Designing a minibinder for an Hpt domain

The target is an Hpt domain-containing protein from Paucidesulfovibrio.

Target sequence: MGQRVDFDPDALMQNLEYDRELLCELLQAYVEDAPIRLAALTSSVENDEPGGVVTAAHSLKGMSSVIRVNGLEQQALELEMAGRDGDMDKIRTLFSTFQHDLERVLVQAREYLATN

Starting binder sequence: QFKLTQTEVILIRYLYDGIKSGKMSPRRRKLLPALLYSMDGDYDDFSEDDLDNIDDDTADSLYDYIKDNKSDYRDYLSDYFSDDQIDDLLDYLD

In silico complex, binder last:
């Protein structure tokens, strides 16, 4: 069973009982806030600050759960745990994939908002 | 101590409004504990597939986990919800 790392609007709509207005409100909040959290995560990785990794990854985990991107949620959890361990080598390994997948999900979320 | 994001607050407010209006469908009843668990839970206890497609046994286990950890969830919610609102959210799971 693969972890979902793409935004699936049908999965989210099912959980929201097909309330498109709510879905778009959630996505708008996500596309506004996720880049800010990713920048904070990036800065913490670059500055070898595992406490900042914990804080940013925790936020991104919760946001990924809300929009039902379980693969990002799992990756953020792994970053959070590595941050608690202070393991900057593991953090750097995990971060590359997470940044790529999060940026793809942001494109997908923005495309949904542009057409809905 | 962690802070909720606006994305999380919007969804929790939606579920809170459902509780107060009596509009807690079976899906919303399962979504609430899954959302709360994702804030603090250890995914090793539940797979992502279980959280995406929650059966009654999984929902019961999530309810038990949250009930055993209510003080942690109150802390997460306290900047955004009143004590009475938090009571309503957490007591709904009892």
């Amino acid at each position: 069973m693969g972890q979902r790392v793409d935004f699936d609007p049908d999965a989210l709509m099912q959980n929201l009982e097909y309330d498109r207005e709510l879905l778009c409100e959630l996505l708008q909040a996500y596309v506004e806030d996720a880049p800010i959290r990713l920048a904070a995560l990036t800065s913490s990785v670059e500055n070898d600050e595992p406490g900042g990794v914990v804080t940013a990854a925790h936020s991104l985990k919760g946001m990924s759960s809300v929009i039902r991107v379980n693969g990002l949620e799992q990756q953020a959890l792994e970053l959070e745990m590595a941050g608690r361990d202070g393991d900057m080598d593991k953090i750097r390994t995990l971060f590359s994939t997470f940044q790529h997948d999060l940026e793809r999900v942001l494109v997908q979320a923005r495309e949904y908002l542009a057409t809905n | 101590q962690f802070k909720l994001t606006q994305t999380e607050v919007i969804l929790i407010r939606y579920l809170y409004d459902g509780i107060k209006s009596g509009k807690m469908s079976p899906r919303r009843r399962k979504l609430l504990p899954a959302l709360l668990y994702s804030m603090d839970g250890d995914y090793d206890d539940f797979s992502e597939d279980d959280l995406d497609n929650i059966d009654d046994d999984t929902a019961d286990s999530l309810y038990d986990y949250i009930k055993d950890n209510k003080s942690d969830y109150r802390d997460y919610l306290s900047d955004y919800f009143s004590d009475d609102q938090i009571d309503d959210l957490l007591d709904y799971l009892d």

All structures here are computed, and every statement about binding is a prediction from a modeled interface, not a measurement.

What do F2P, in the binder's opening loop, and S38T and M39L, in its second helix, do to the starting design? They make a poorer predicted binder, so the start remains the running best. Phe2 rests against the target's Val54 and His58, whereas proline only grazes target Arg37. Met39's backbone hydrogen bond to His58 also goes, and Thr38 is as marginal as the serine. Either loss at His58 could matter.

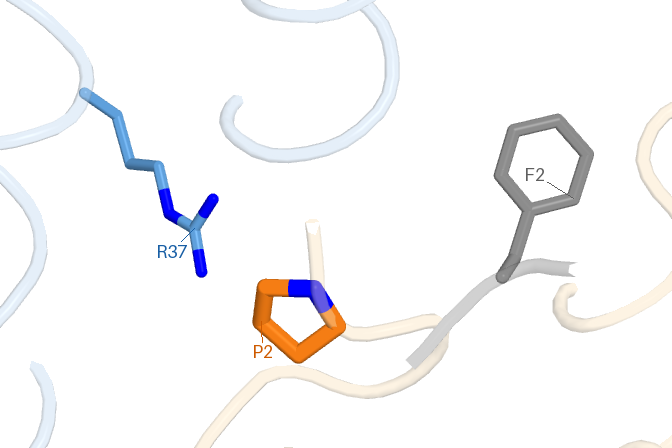
F2P near target Arg37, with the old side chain gray, the new one orange and target residues blue. Throughout, dashed lines are the polar contacts of just the one model drawn; some don't hold up in repeat predictions, and the text doesn't count them.

How do the loop swaps K23E and E48M fare? Predicted affinity rises, and this variant becomes the running best. Position 23 stays off the target. Glu48 lies against target Asn70, while methionine settles on Ser65, and binder Asp49 gains a salt bridge to target Arg68. An uncharged, flexible side chain may seat this loop better, though neither swap is tested alone.

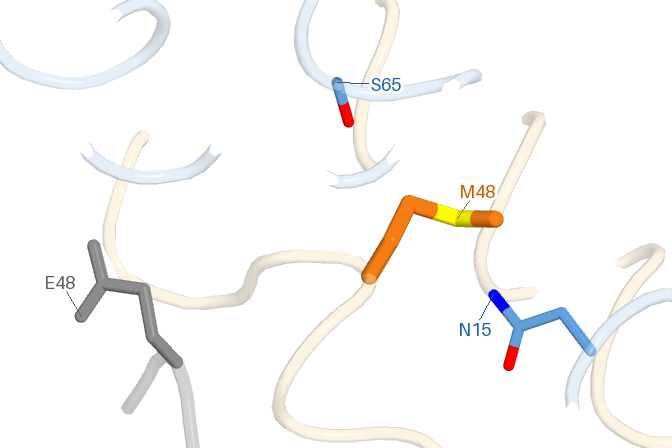
E48M with target Asn15 and Ser65.

What happens with F2L and, in the third helix, Y76F? Predicted affinity falls, and both are dropped. Leu2 keeps the target's His58 but loses Val54, while position 76 makes no lasting contact either way. Leucine is probably too small to span both residues as the ring does.

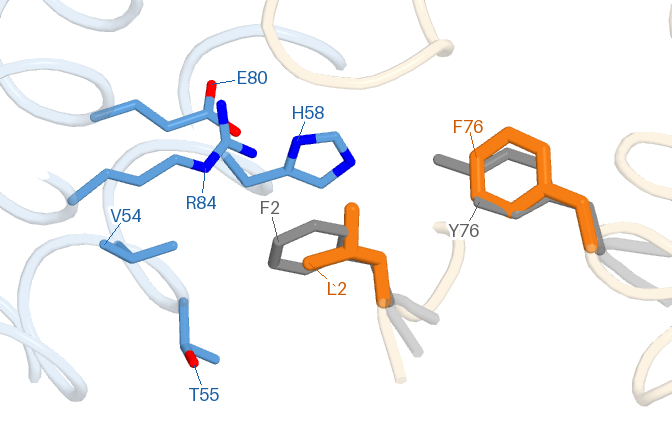
F2L and Y76F with target Val54, Thr55, His58, Glu80 and Arg84.

How does F2W do alongside M39F and the loop swap L51Y? Predicted binding is about the same, so the running best stays. Trp2 covers the target's Val54 and His58, consistent with a preference for an aromatic ring. Phe39 makes a backbone hydrogen bond to His58, and Tyr51 reaches target Arg68, but binder Asp49 loses its salt bridge there. Gains and losses may cancel.

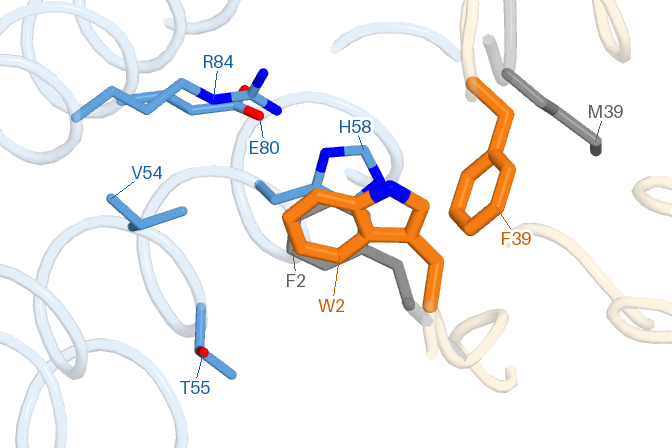
F2W and M39F with target Val54, Thr55, His58, Glu80 and Arg84.

What comes of Q6V and T7I in the first helix? The variant is a poorer predicted binder and is set aside. Ile7 touches the target's Leu26, Tyr30, Met63 and Val66, but lacks the hydroxyl that lets threonine hydrogen-bond to Tyr30's backbone. Val6 also loosens glutamine's contact with target Ala29. Extra hydrophobic contact apparently does not repay these losses.

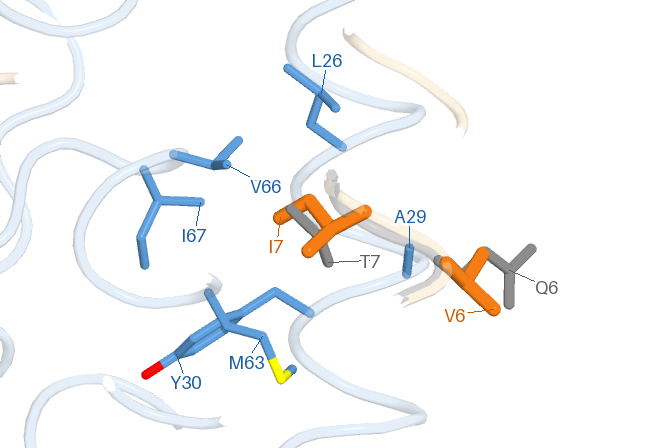
T7I and Q6V with target Leu26, Ala29, Tyr30, Met63, Val66 and Ile67.

Where do E8Y, in the first helix, and the loop swaps L51T and D52S leave the design? Predicted affinity holds steady, and none is kept. Tyr8 lies over the target's Gly62 and Val66, just as glutamate does, and position 51 remains peripheral. Ser52 gives up the salt bridge to target Arg68, which seems dispensable in this combination.

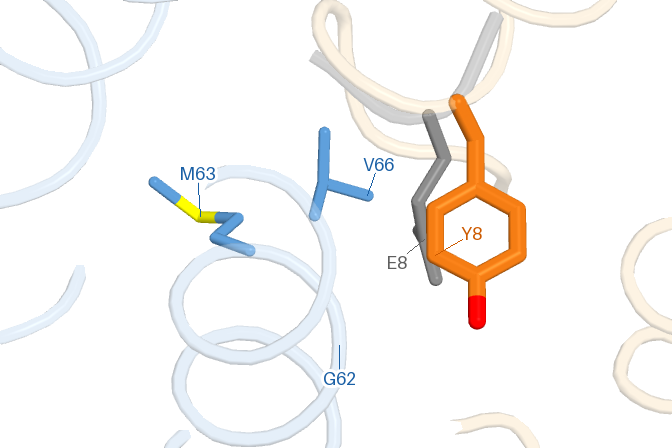
E8Y with target Gly62, Met63 and Val66.

What about L11R in the first helix, with D42N in a loop? Predicted affinity falls, leaving the running best in place. Leu11 sits against the target's Val66, whereas arginine hydrogen-bonds to Asn15 instead, and binder Glu8 loses its contacts too. Position 42 stays clear of the target. A charged side chain likely suits this hydrophobic patch badly.

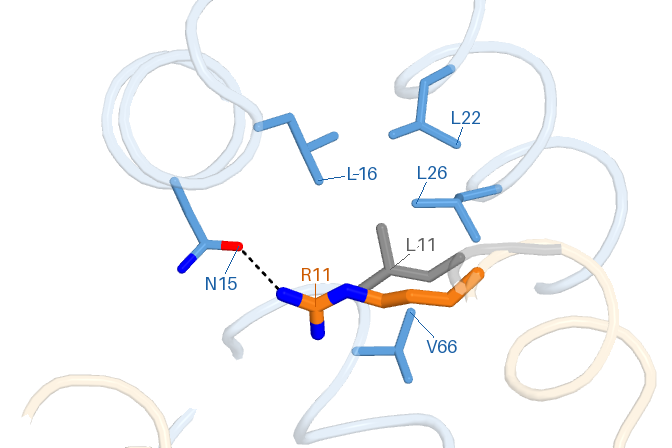
L11R with target Asn15, Leu16, Leu22, Leu26 and Val66.

What is the effect of F2D with R27S in the second helix? The result is a poorer predicted binder, and it is discarded. Asp2 trades the target's Val54 and His58 for a salt bridge to Arg37. Ser27 keeps a hydrogen bond to target Asn15 but loses arginine's broader contact with Asn15 and Glu17. The new charge pair seems not to replace the lost surface.

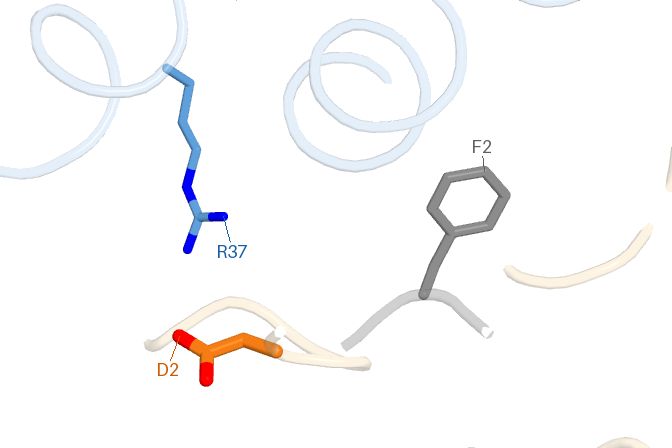
F2D with target Arg37.

How do L11F, D52S and Y76S compare with the running best? Predicted binding is essentially unchanged, so they are not adopted. Phe11 keeps the target's Val66 and adds Leu16 and Leu26, suggesting room for a larger hydrophobic group. Ser52 exchanges the salt bridge with target Arg68 for a hydrogen bond to Asn70, and position 76 remains out of contact.

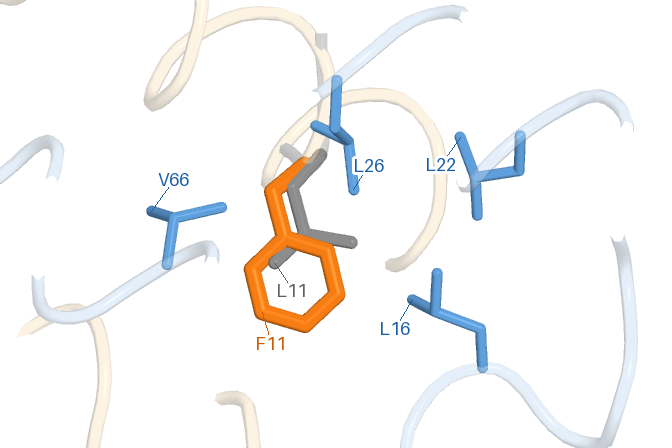
L11F with target Leu16, Leu22, Leu26 and Val66.

What follows from Y14L in the first helix and D44V in a loop? Predicted affinity falls sharply, and neither is retained. Leu14 still meets the target's Leu22, as tyrosine does, and position 44 shifts from brushing Leu77 to brushing Lys61. Binder Glu8 slips off target Gly62 and Val66, but new hydrogen bonds appear elsewhere. The contacts do not explain so large a drop.

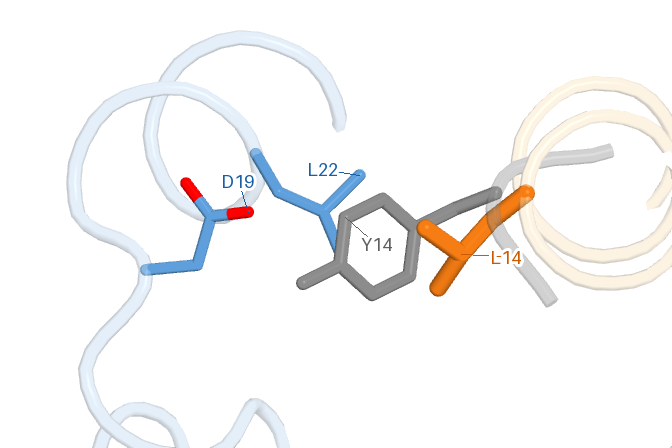
Y14L with target Asp19 and Leu22.

What do the neighboring loop swaps M48Q and D49E bring? Predicted affinity stays level, and the running best stands. Gln48 leaves the target's Ser65 to hydrogen-bond with Glu73 and touch Gln74, while Glu49 loses aspartate's contacts with Arg68 and Asn70. The new polar contacts may offset the old.

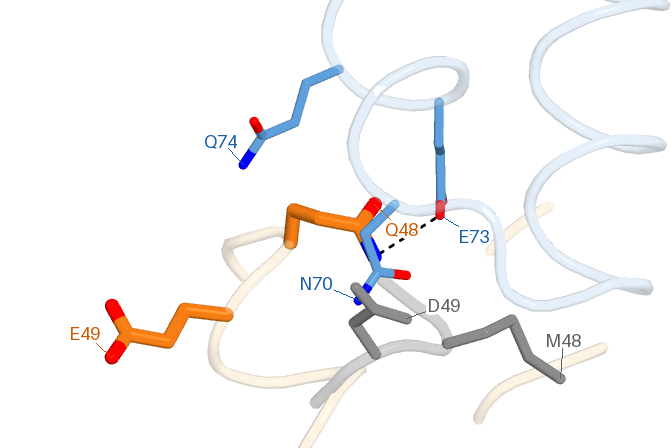
M48Q and D49E with target Asn70, Glu73 and Gln74.

How does the same loop respond to Y43N and D49S? This variant is a better predicted binder and takes over as the running best. Position 43 has no lasting contact before or after. Ser49 stays against the target's Asn70 without the salt bridge to Arg68, and binder Met48 gains backbone hydrogen bonds to target Arg68 and Glu73. The loop may fit more closely, though either swap could be responsible.

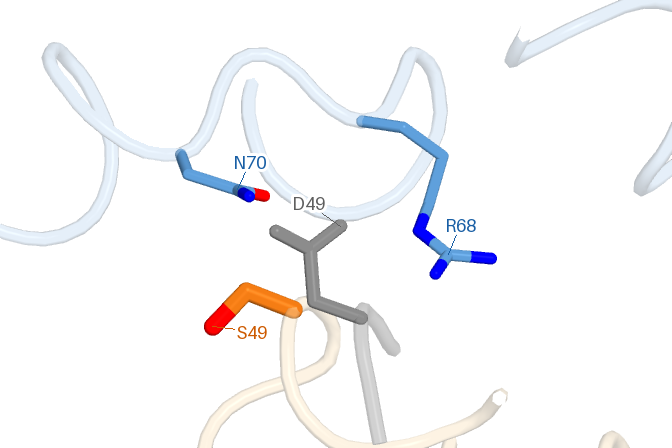
D49S with target Arg68 and Asn70.

What happens when E8Q joins the loop swaps G41A and L51K? Predicted affinity falls, so none goes forward. Gln8 loosens glutamate's contact with the target's Gly62, and Ala41, like the glycine, only skims His58 and Arg84. Lys51 gains a salt bridge to target Glu73, but binder Thr7 and Met48 lose hydrogen bonds to Tyr30 and Arg68, respectively, which may outweigh it.

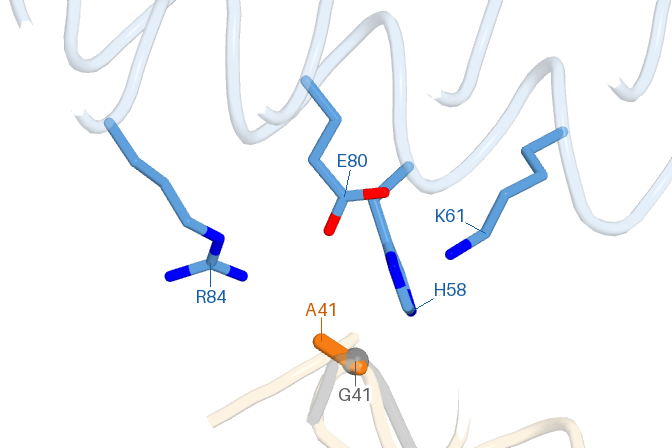
G41A with target His58, Lys61, Glu80 and Arg84.

How do F2M and T5D, in the opening loop, fare with E8Q? They give a much poorer predicted binder and are dropped. Met2 loses the target's Val54, Asp5 keeps Met63 but loses Ser59, and Gln8 leaves Gly62. Hydrogen bonds from binder Thr7 and Met48 also vanish. Loosening several neighboring contacts at once plausibly explains the size of the fall.

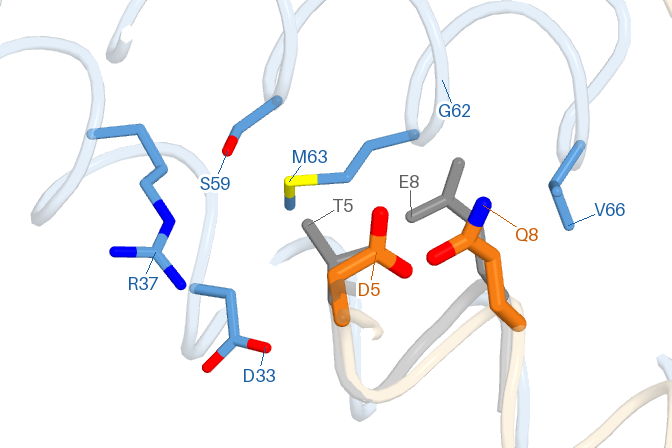
T5D and E8Q with target Asp33, Arg37, Ser59, Gly62, Met63 and Val66.

What is the result of the loop swaps S25Q, D42F and D52E? Predicted affinity falls, and the running best is unchanged. Gln25 touches the target's Glu17 but loses serine's hydrogen bond to it. Glu52 preserves the salt bridge to target Arg68, and Phe42 finds no partner. Binder Met48 also loses its backbone bond to Arg68, so missing hydrogen bonds may be the cost.

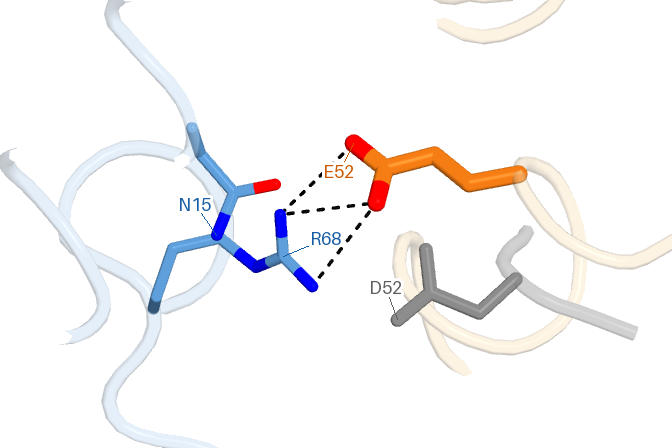
D52E with target Asn15 and Arg68.

What do G18K, in the first helix, and the loop swaps S25T and L51V do? Predicted affinity rises, making this variant the running best. Thr25 keeps the hydrogen bond to the target's Glu17 and fits against it more fully, probably through its added methyl group. Val51, like leucine, hardly reaches target Arg68. Lys18 makes no lasting contact, though replacing glycine may steady the helix. Their separate contributions are unknown.

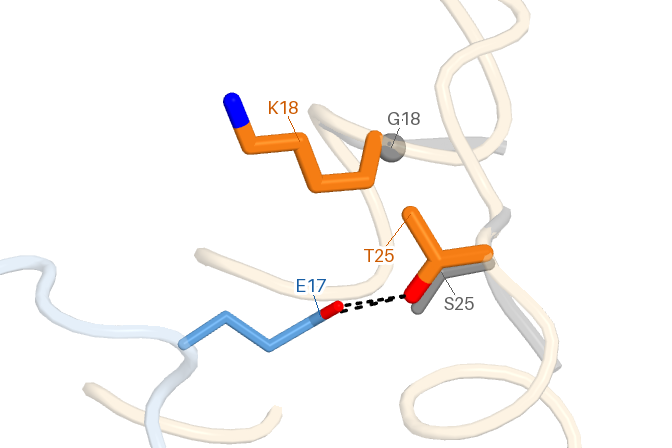
S25T and G18K with target Glu17.

How does L35M, in the second helix, do with M48N and D52N? Predicted affinity falls steeply, and the variant is set aside. Met35 moves closer to the target's Val66, and Asn52 swaps an Asn15 hydrogen bond and the Arg68 salt bridge for hydrogen bonds to Arg68 and Asn70. Asn48 loses methionine's contacts with target Ser65 and Glu73. Since serine is tolerated at 52, the short side chain at 48 is the likelier cause.

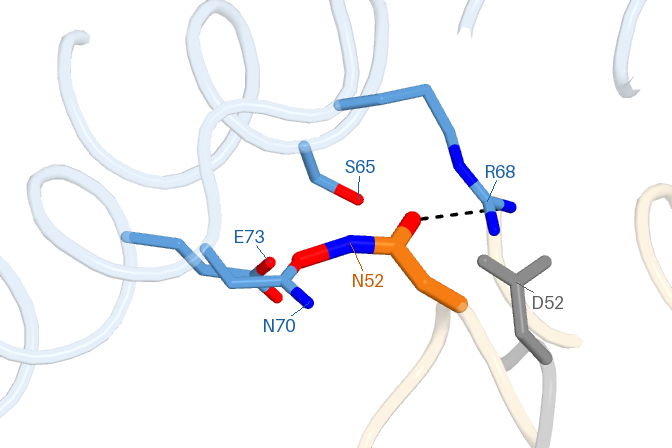
D52N with target Ser65, Arg68, Asn70 and Glu73.

What comes of F2P, L11V and M48P together? The variant is a far poorer predicted binder and is not kept. Pro2 leaves the target altogether, and Val11 touches target Leu26 instead of Val66. Pro48 still meets target Ser65 but, having no backbone NH, loses the hydrogen bond to Glu73. Binder Thr7 also loses its bond to target Tyr30. The damage is probably shared.

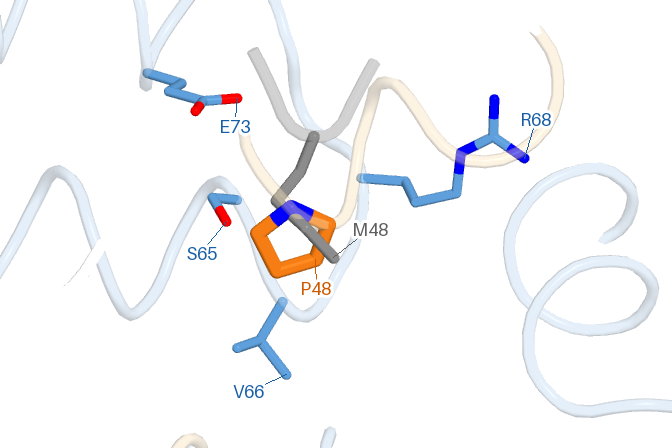
M48P with target Ser65, Val66, Arg68 and Glu73.

The overall best carries K23E, E48M, Y43N, D49S, G18K, S25T and L51V. It is a far better predicted binder than the start, with a confidently modeled interface.

Final binder sequence: QFKLTQTEVILIRYLYDKIKSGEMTPRRRKLLPALLYSMDGDNDDFSMSDVDNIDDDTADSLYDYIKDNKSDYRDYLSDYFSDDQIDDLLDYLD

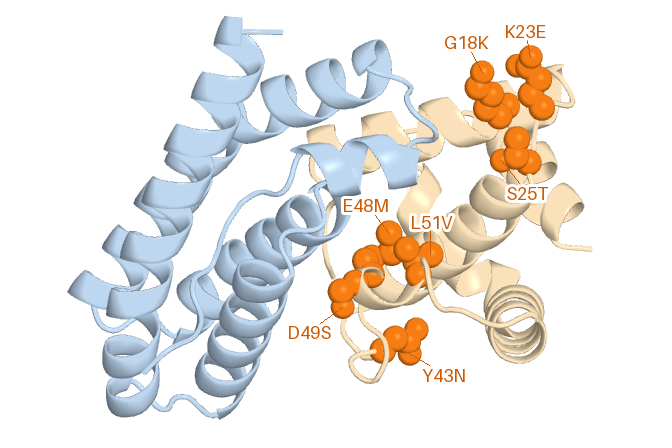
The final complex, with the target pale blue, the binder pale orange and side chains that differ from the start as orange spheres.

The predictions favor an aromatic ring at binder position 2, spanning the target's Val54 and His58, and Thr5 beside target Ser59 and Met63. Along the first helix, they favor Thr7 bonded to the target's Tyr30 backbone, glutamate or tyrosine at 8 over Gly62, leucine or phenylalanine at 11 against Val66, and Tyr14 by Asp19 and Leu22. Target Glu17 is best served by a small hydroxyl side chain at binder position 25, with Arg27 and Arg28 nearby. Facing the target's Ser65, Arg68, Asn70 and Glu73, the preferred loop has a long, uncharged residue at 48, serine at 49 and aspartate at 52, although serine is tolerated there in the earlier designs.

Because swaps always come in groups, these preferences are inferences. The predictions argue against nonaromatic residues at 2, glutamine at 8, arginine or valine at 11, asparagine or proline at 48, and salt bridges gained at the expense of close hydrophobic contact or hydrogen bonds.